# Side-chain substitutions in a nanobody against ribosomal protein L23a

The target was mammalian ribosomal protein L23a, a component of the large ribosomal subunit, in a sequence that may represent a single domain. The site combined β-strands, largely nonpolar helical surfaces and neighboring loops, including the C-terminal tail.

Target sequence: MKKIEDNNTLVFIVDVKANKHQIKQTVKKLYDIDVAKVNTLIRPDGEKKAYVQLAPDYDALDVANKIGII

Starting nanobody (VHH) sequence: QVQLQESGGGLVQAGGSLRLSCAASGRSIDDLIIGWFRKAPGKEREFVAAIIVASDLPYYADSVKGRFAFSRDNAKNTVYLQMNSLKPEDTAVYYCVAILLVITSDGLVKTKKYWGQGTQVTVSS

The two are predicted to dock like this:
Amino acid sequence: MKKIEDNNTLVFIVDVKANKHQIKQTVKKLYDIDVAKVNTLIRPDGEKKAYVQLAPDYDALDVANKIGII
Amino acid sequence: QVQLQESGGGLVQAGGSLRLSCAASGRSIDDLIIGWFRKAPGKEREFVAAIIVASDLPYYADSVKGRFAFSRDNAKNTVYLQMNSLKPEDTAVYYCVAILLVITSDGLVKTKKYWGQGTQVTVSS
């Protein structure tokens, strides 16, 4: 089974000028969750994408509840 | 900008199986959270399941846990919901939803939701 190293991770589309620290603080403050790591990349079309890995004591279900999916 | 096409609904006997498809266009499913909700006559719309596609992390409502499972085909930009051991209470119109998370330049998080048209699932006893 192929395991994705960035499990427990949310994907955000972000402003190209946003840095990792700003992204981490935004998610932490808005959702009151601990963020373990942020990785970013800029796609060829110019869109910036952020992978926000949550701390081990959170899971994606808890975040889904906080963002109103379920 | 995201368009969804559900398919795979139909009529099935209790204990049977169906596989729902949610085909996305306009954006890679790896950017999205894909969910399923269902609406039965006389009932409120209820959450069925969702997956954070990039992380391959599914969640299931208690009523379907152990019977429903996500899978995907990246080449078709499609998420599947395998529905096994179907019961008459699973009868509903099933709607796929795509959720895109955006952090705006002013530091706000916006959630964009895109809904499909729905596919009917009918489970006879």

All structures and binding outcomes here were predictions, unsupported by any measurement of affinity. Residues are numbered sequentially along each chain, without an antibody numbering scheme.

In the starting model, the binder's CDR3 loop paired its backbone with target Ile13, CDR2 lay against target Leu10 and Ala60, and CDR1 formed salt bridges. Each round substituted binder residues in the running best, which was replaced only when a variant ranked higher.

## 1. Ala54Ile/Gly107Leu

Binder Ala54 in CDR2 only grazed target Val11, as Gly107 in CDR3 did target Thr26. Enlarging both was predicted to be helpful, and the pair was carried forward. Ile54 packed against target Thr9 and Val11, Leu107 reached target Gln22, and binder Ile103 gained a backbone hydrogen bond to target Asp15. The larger side chains probably filled unused space, although their contributions could not be separated.

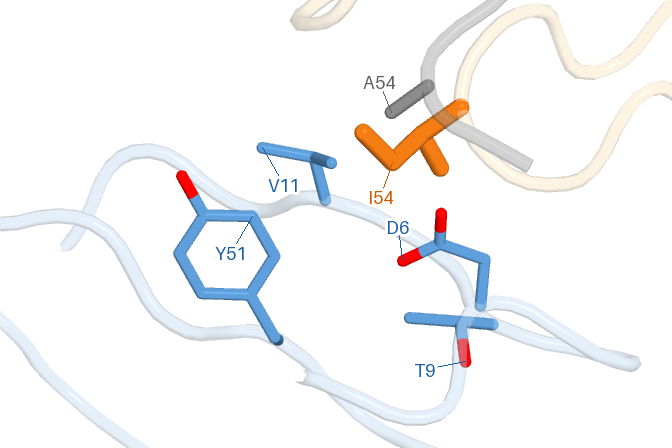
Ala54Ile, with the old side chain in gray, the new in orange, and target Asp6, Thr9, Val11 and Tyr51 in blue. In every panel, a dashed line is a polar contact in that particular model; some don't hold up in repeat predictions, and the text doesn't count them.

## 2. Val109Ile/Lys113Phe

In CDR3, Val109 rested on target Phe12, Leu30 and Tyr31, while Lys113 skimmed target Gly68. The substitutions were predicted to be harmless but no improvement, so the running best stood. Ile109 additionally reached target Thr26 and Val27, whereas Phe113 found no lasting partner. Wider coverage of the helix thus brought no net benefit in this pairing.

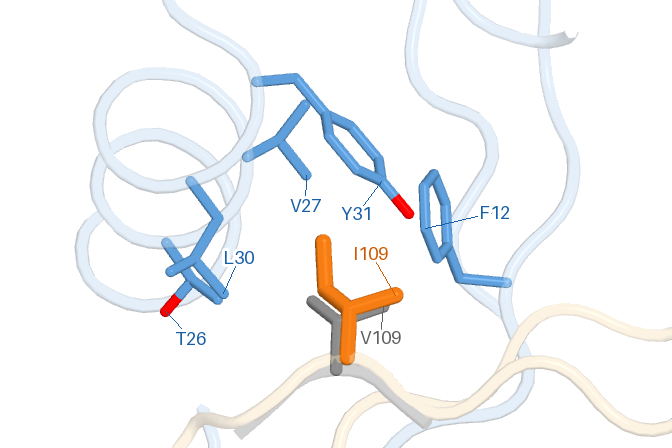
Val109Ile with target Phe12, Thr26, Val27, Leu30 and Tyr31.

## 3. Leu107Ile/Thr111Glu

Binder Leu107 lay against target Gln22, and Thr111, further along CDR3, scarcely met target Ile67. This variant ranked higher and became the running best. Ile107 contacted target Ala18, Gln22 and Thr26, with a backbone hydrogen bond to the last. Glu111 packed against target Ile67 and hydrogen-bonded to target Tyr31, plausibly because glutamate offers a nonpolar stem and a polar tip. Either substitution could have supplied the gain.

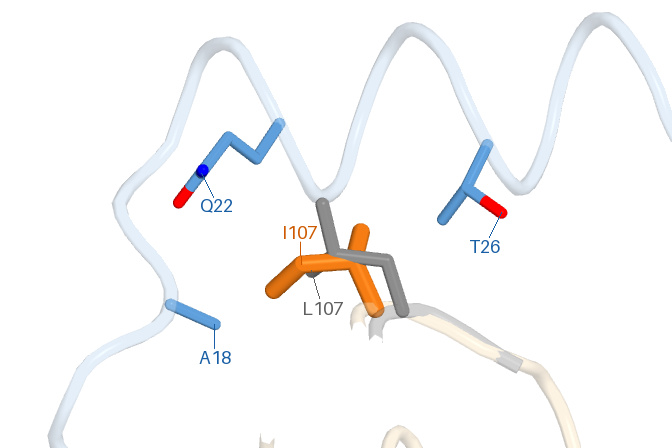
Leu107Ile beside target Ala18, Gln22 and Thr26.

## 4. Ile52Val/Val109Leu

Ile52 in CDR2 bridged target Leu10, Ala60 and Leu61, and binder Val109 covered target Phe12, Leu30 and Tyr31. The combination was computed to be unfavorable. Val52 retained only target Leu10, while Leu109 kept the same partners as valine. Lost helix packing was a likely cause, though binder Ile107 also gave up its hydrogen bond to target Thr26.

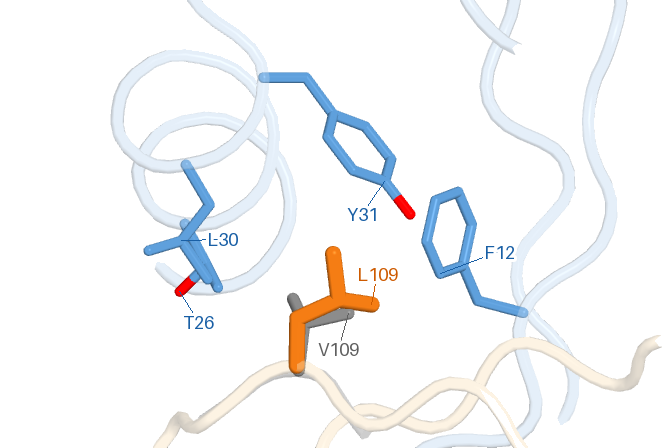
Val109Leu with target Phe12, Thr26, Leu30 and Tyr31.

## 5. Asp31Tyr/Lys113Met

Asp31 in CDR1 touched target Val11 and formed a salt bridge with target Lys49, but sat near the like-charged target Glu47. Binder Lys113 brushed target Ile67. The variant ranked about level with the running best and was not kept. The new tyrosine packed against target Val11, Ile13 and Lys49 and hydrogen-bonded to target Arg43, while Met113 made no stable contact. Added packing and relief of repulsion may have balanced the lost salt bridge.

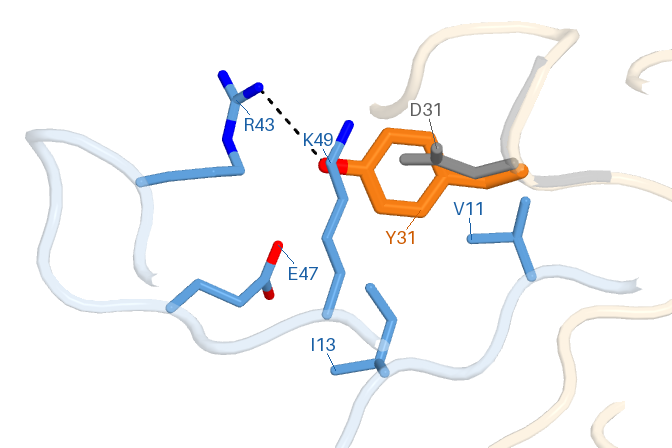
Asp31Tyr among target Val11, Ile13, Arg43, Glu47 and Lys49.

## 6. Tyr59Glu/Ile103Val

Tyr59 in CDR2 lay on target Leu61 and Ile70. Ile103 in CDR3 sat among target Phe12, Val14, Ile23 and Thr26, its backbone bonded to target Ile13 and Asp15. Replacing both was predicted to be very harmful. Glu59 lost target Leu61, and Val103 lost target Val14, Ile23 and the Asp15 bond. Both a charge on a nonpolar surface and an underfilled pocket were plausible costs.

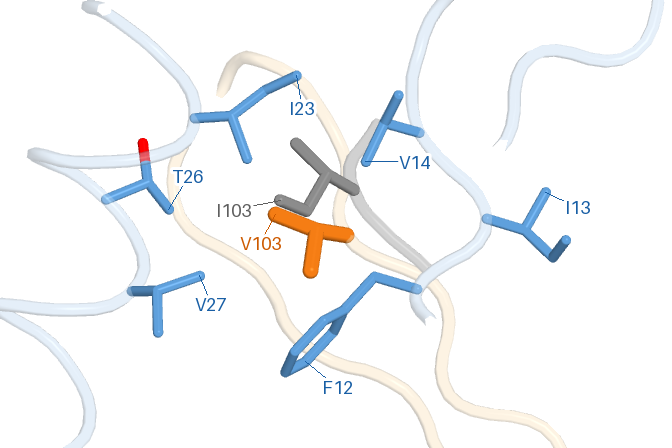
Ile103Val with target Phe12, Ile13, Val14, Ile23 and Thr26.

## 7. Leu101Ala/Thr104Asn/Ser105Tyr

Leu101 in CDR3 packed against target Phe12 and Ile67 and shared a backbone hydrogen bond with target Ile13. Binder Ser105 contacted target Asp15, which Thr104 only grazed. The variant ranked far lower. Ala101 kept the backbone bond but no longer reached target Ile67, and the binder's framework residues Phe37 and Phe47 lost target Ile69. Contacts at positions 104 and 105 were unchanged, pointing tentatively to the shortened side chain at 101.

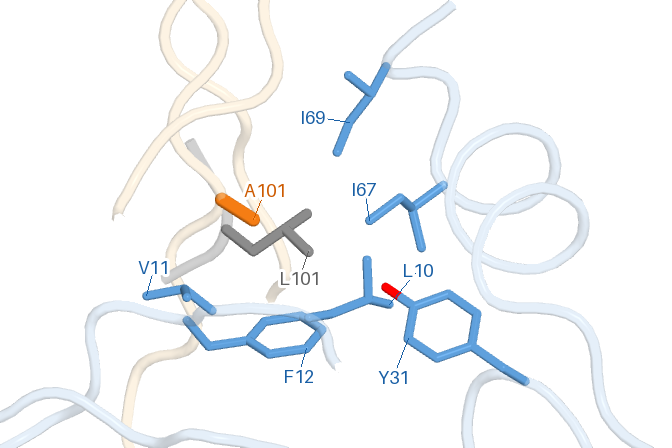
Leu101Ala with target Leu10, Phe12, Ile67 and Ile69.

## 8. Ile33Val/Ser105Lys

Ile33 in CDR1 had marginal contact with target Leu10, Ile67 and Ile69, and binder Ser105 adjoined target Asp15. Together the substitutions were computed to be unfavorable. Val33 settled on target Ile69, and Lys105 touched target Asp15 without forming a salt bridge. These local contacts did not explain the decline, although binder Ile107 also withdrew from target Ala18 and Gln22.

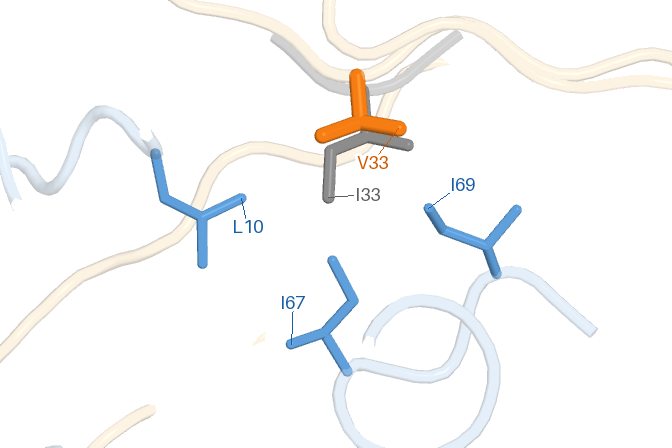
Ile33Val near target Leu10, Ile67 and Ile69.

## 9. Leu101Ala/Ser105Thr

Binder Leu101, spanning target Phe12 and Ile67, was again shortened, now with a conservative change to Ser105 beside target Asp15. The pair was predicted to be strongly harmful. Thr105 kept serine's contact, but Ala101 lost target Ile67, and both framework phenylalanines again left target Ile69. The resemblance to round 7 strengthened the inference that leucine helped seat the binder against the target's C-terminal region.

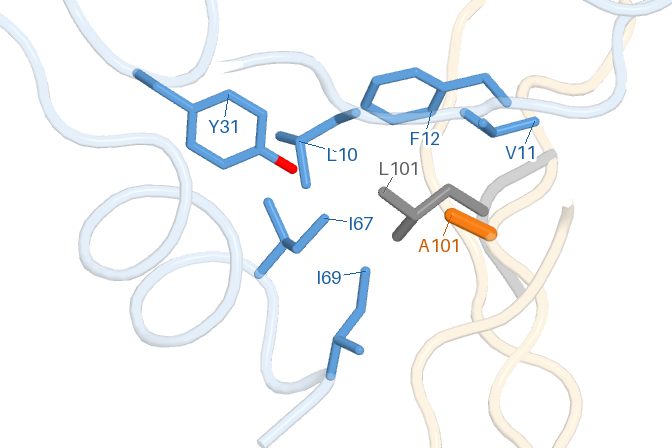
Leu101Ala amid target Val11, Phe12, Tyr31 and Ile67.

## 10. Ile99Leu/Val109Ile

Ile99 in CDR3 touched target Ile69, while binder Val109 met target Phe12, Leu30 and Tyr31. This design ranked lower than the running best. Leu99 traded target Ile69 for Ile67, and Ile109 again extended to target Thr26 and Val27. Because Val109Ile had been part of a neutral pair in round 2, altered branching at 99 seemed the likelier cause, though the backgrounds differed.

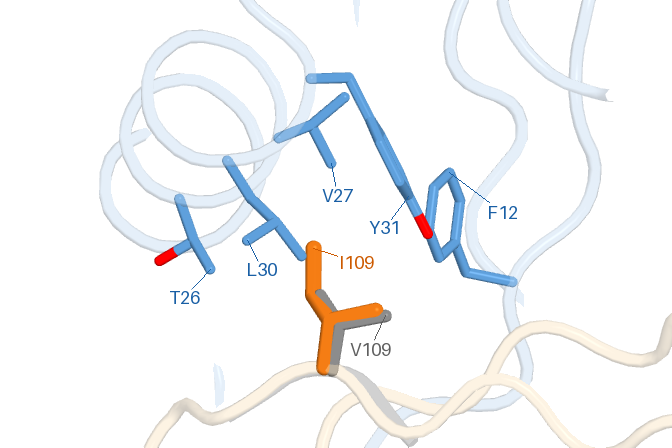
Val109Ile beside target Phe12, Thr26, Val27, Leu30 and Tyr31.

## 11. Leu101Trp/Ser105Asn

This round replaced binder Leu101, on target Phe12 and Ile67, and Ser105, on target Asp15. The result was computed to be highly unfavorable. Trp101 added contacts with target Leu10, Ala64 and Ile69, but the binder's Phe37 and Phe47 lost that same Ile69, and Asn105 had no consistent partner. The bulky indole may have gained its contacts by disrupting the surrounding fit.

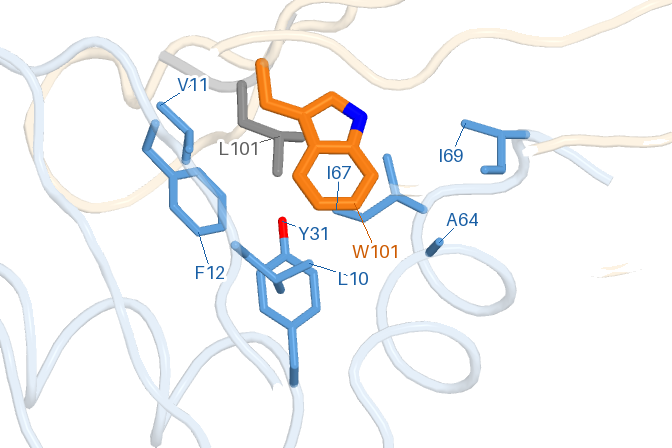
Leu101Trp with target Leu10, Phe12, Ala64, Ile67 and Ile69.

## 12. Tyr59Leu/Leu101Thr

Binder Tyr59 covered target Leu61 and Ile70, and Leu101 linked target Phe12 and Ile67. With smaller residues at both positions, the design ranked much lower. Leu59 lost target Ile70, and Thr101 lost target Ile67 while preserving its backbone bond. Like alanine, threonine was probably too short to span this hydrophobic space, though removing the aromatic ring at 59 may also have mattered.

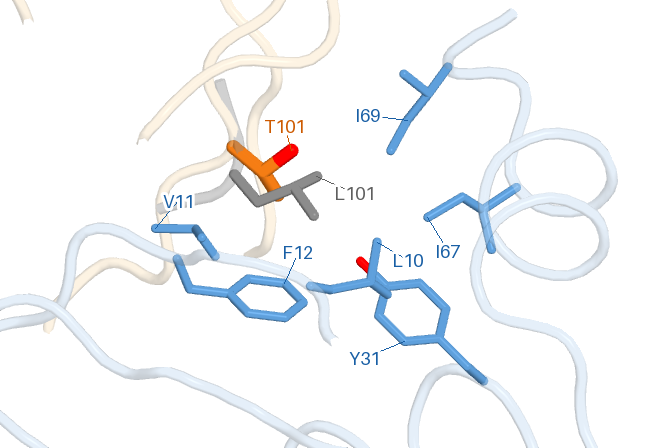
Leu101Thr with target Leu10, Phe12, Tyr31 and Ile67.

## 13. Ile99Val/Leu101Trp/Ile103Tyr

Along CDR3, Ile99 met target Ile69, Leu101 met target Phe12 and Ile67, and Ile103 met target Phe12, Val14, Ile23 and Thr26. Their joint replacement was predicted to be severely harmful. Val99 kept its partner and Trp101 spread as in round 11, while Tyr103 lost target Phe12, Ile23 and the backbone bond to Asp15. Large aromatics appeared ill suited to this closely fitted stretch.

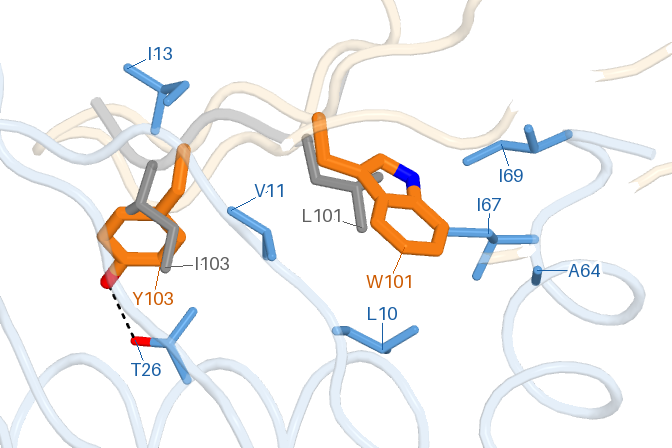
Leu101Trp/Ile103Tyr with target Leu10, Ile13, Thr26, Ala64, Ile67 and Ile69.

## 14. Ile99Val/Ile107Leu/Lys113Phe

Binder Ile99 rested on target Ile69, Ile107 engaged target Ala18, Gln22 and Thr26, and Lys113 hardly reached target Ile67. The substitutions were computed to be favorable, and all entered the running best. Val99 and Phe113 each packed against target Ile67 and Ile69, whereas Leu107 retained only target Gln22. Phenylalanine had found no partner in round 2, so the smaller valine may have made room for it. The extra contacts of Ile107 were apparently dispensable here.

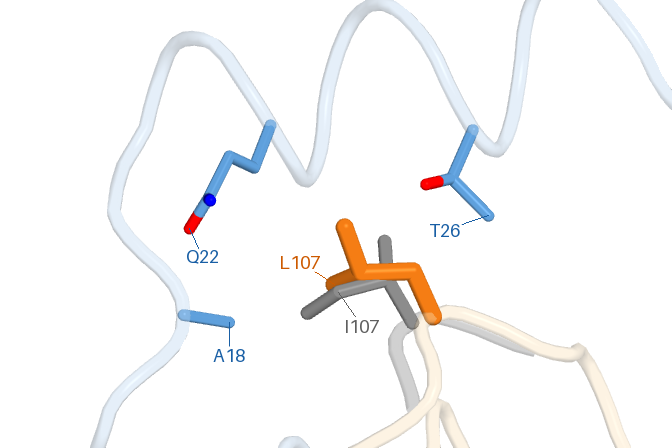
Ile107Leu beside target Ala18, Gln22 and Thr26.

## 15. Ile54Leu/Glu111Phe

Binder Ile54 now contacted target Asp6, Thr9, Val11 and Tyr51, while Glu111 lay on target Ile67 and hydrogen-bonded to target Tyr31. The variant ranked far lower than the new running best. Leu54 kept the same neighbors, and Phe111 touched both of glutamate's partners but could not form the hydrogen bond. Losing that bond was a plausible explanation, although the changed shape at 54 could not be excluded.

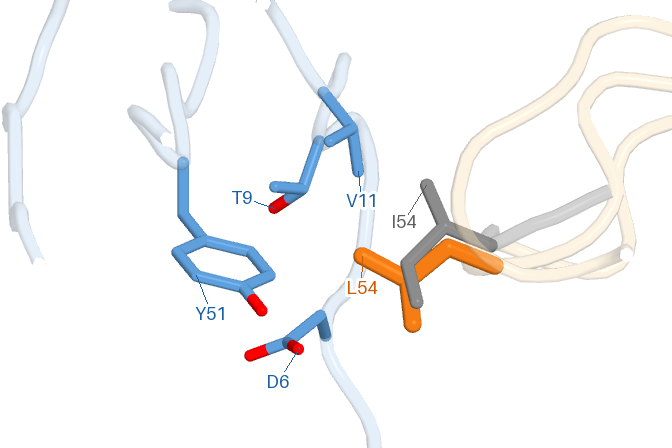
Ile54Leu with target Asp6, Thr9, Val11 and Tyr51.

## 16. Arg27Tyr/Leu101Asp/Thr104Val

Arg27 in CDR1 leaned on target Ile13 and formed a salt bridge with target Glu47. Binder Leu101 contacted target Phe12 and Ile67, and Thr104 skimmed target Asp15. This set was predicted to be very harmful. The binder could not be placed reliably, so no new contacts could be assigned. The cost of burying aspartate's charge among hydrophobic residues offered a likely but unconfirmed reason.

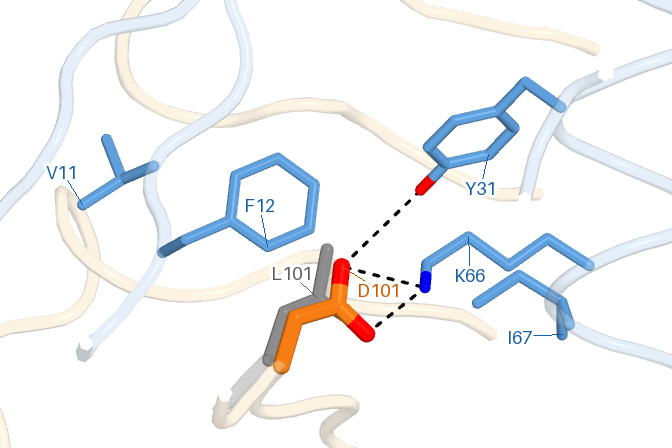
Leu101Asp with target Val11, Phe12, Tyr31, Lys66 and Ile67.

## 17. Arg27Ala/Tyr59Arg/Glu111Val

Binder Arg27 paired with target Glu47, Tyr59 lay across target Leu61 and Ile70, and Glu111 bonded to target Tyr31. Changing them together was computed to be strongly unfavorable. Arg59 preserved the packing and added a salt bridge to target Asp62, but Ala27 disengaged and Val111 kept only target Ile67. The new ion pair seemingly could not offset the polar interactions removed.

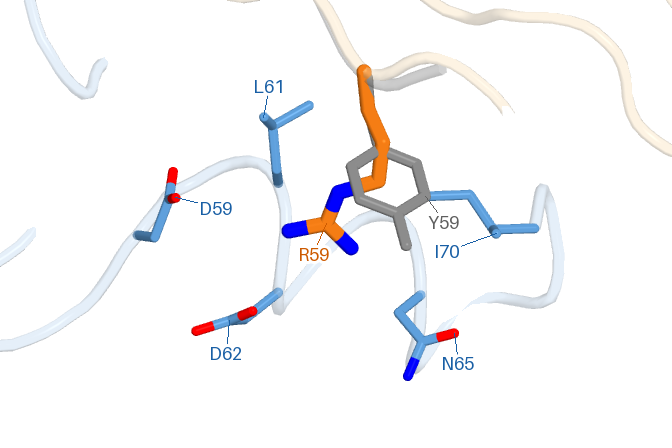
Tyr59Arg near target Leu61, Asp62, Asn65 and Ile70.

## 18. Arg27Ser/Ile33Val/Ser105Arg

In the running best, Arg27 engaged target Ile13 and Glu47, Ile33 packed against target Ile69, and Ser105 touched target Asp15. The substituted design ranked lower. Ser27 made no lasting contact, Val33 shifted to target Ile67, and Arg105 lay against target Asp15 and Lys17. The missing salt bridge and repulsion from that lysine could both have contributed.

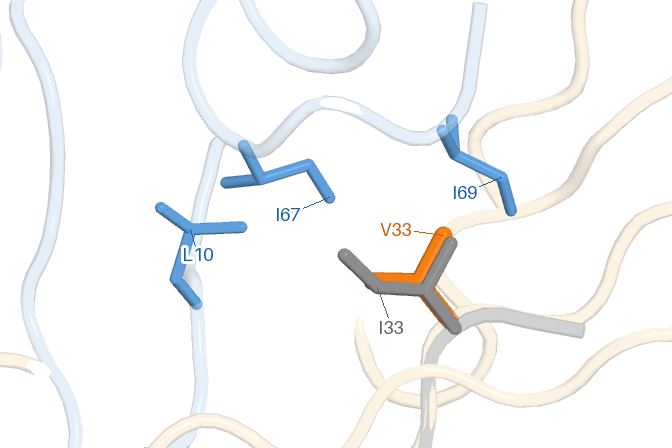
Ile33Val with target Leu10, Ile67 and Ile69.

## 19. Leu57Ile/Val99Ile

Leu57 in CDR2 contacted target Leu61, and binder Val99 touched target Ile67 and Ile69. Isoleucine at both positions was predicted to be harmful. Ile57 left target Leu61 and merely brushed target Asn8, while Ile99 held only target Ile69. Both remained aliphatic yet lost packing, suggesting that shape mattered beyond hydrophobicity.

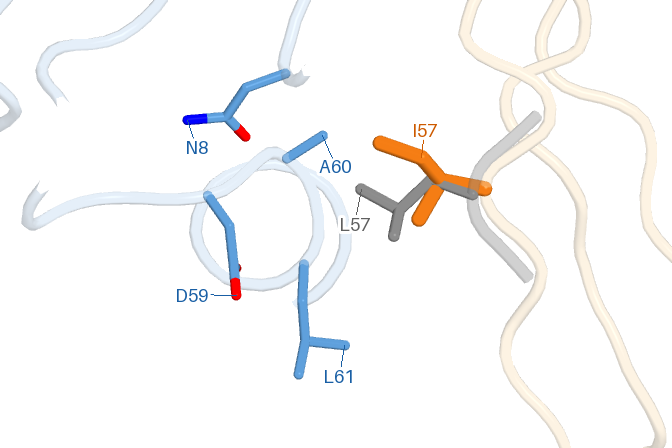
Leu57Ile near target Asn8, Asp59, Ala60 and Leu61.

## The overall best design

The best design came from round 14 and ranked far higher than the start. It carried Ala54Ile/Ile99Val/Gly107Leu/Thr111Glu/Lys113Phe, and its interface was predicted with confidence.

Final sequence: QVQLQESGGGLVQAGGSLRLSCAASGRSIDDLIIGWFRKAPGKEREFVAAIIVISDLPYYADSVKGRFAFSRDNAKNTVYLQMNSLKPEDTAVYYCVAVLLVITSDLLVKEKFYWGQGTQVTVSS

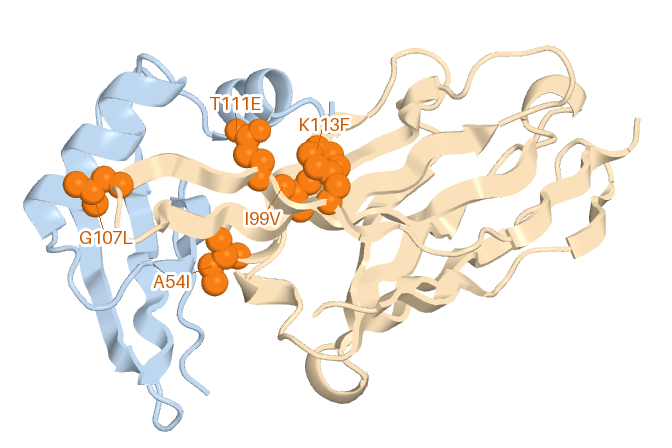
The final complex, with the target in pale blue, the binder in pale orange and side chains differing from the start as orange spheres.

## What the predictions favored

Because substitutions were always combined, preferences at single positions remained inferences. The predictions favored a CDR3 backbone paired with target Ile13 and Asp15, with medium-sized aliphatic side chains, binder Leu101 and Ile103, against target Phe12. Every variant that altered either ranked far lower.

Around this core, they favored hydrophobic cover for target Ile67, Ile69 and Ile70, supplied by binder Val99, Phe113 and the framework's Phe37 and Phe47. In CDR2, Ile52, Leu57 and Tyr59 suited the surface around target Leu61, and Ile54 filled the space by target Thr9 and Val11. Binder position 107 accommodated leucine or isoleucine, while valine sufficed at 109. The preferred polar links joined binder Glu111 to target Tyr31 and binder Arg27 to target Glu47.

The predictions argued against removing those links, shortening binder Ile52, placing a positive charge at binder position 105 and, above all, introducing smaller, polar or bulky aromatic residues at binder positions 101 and 103.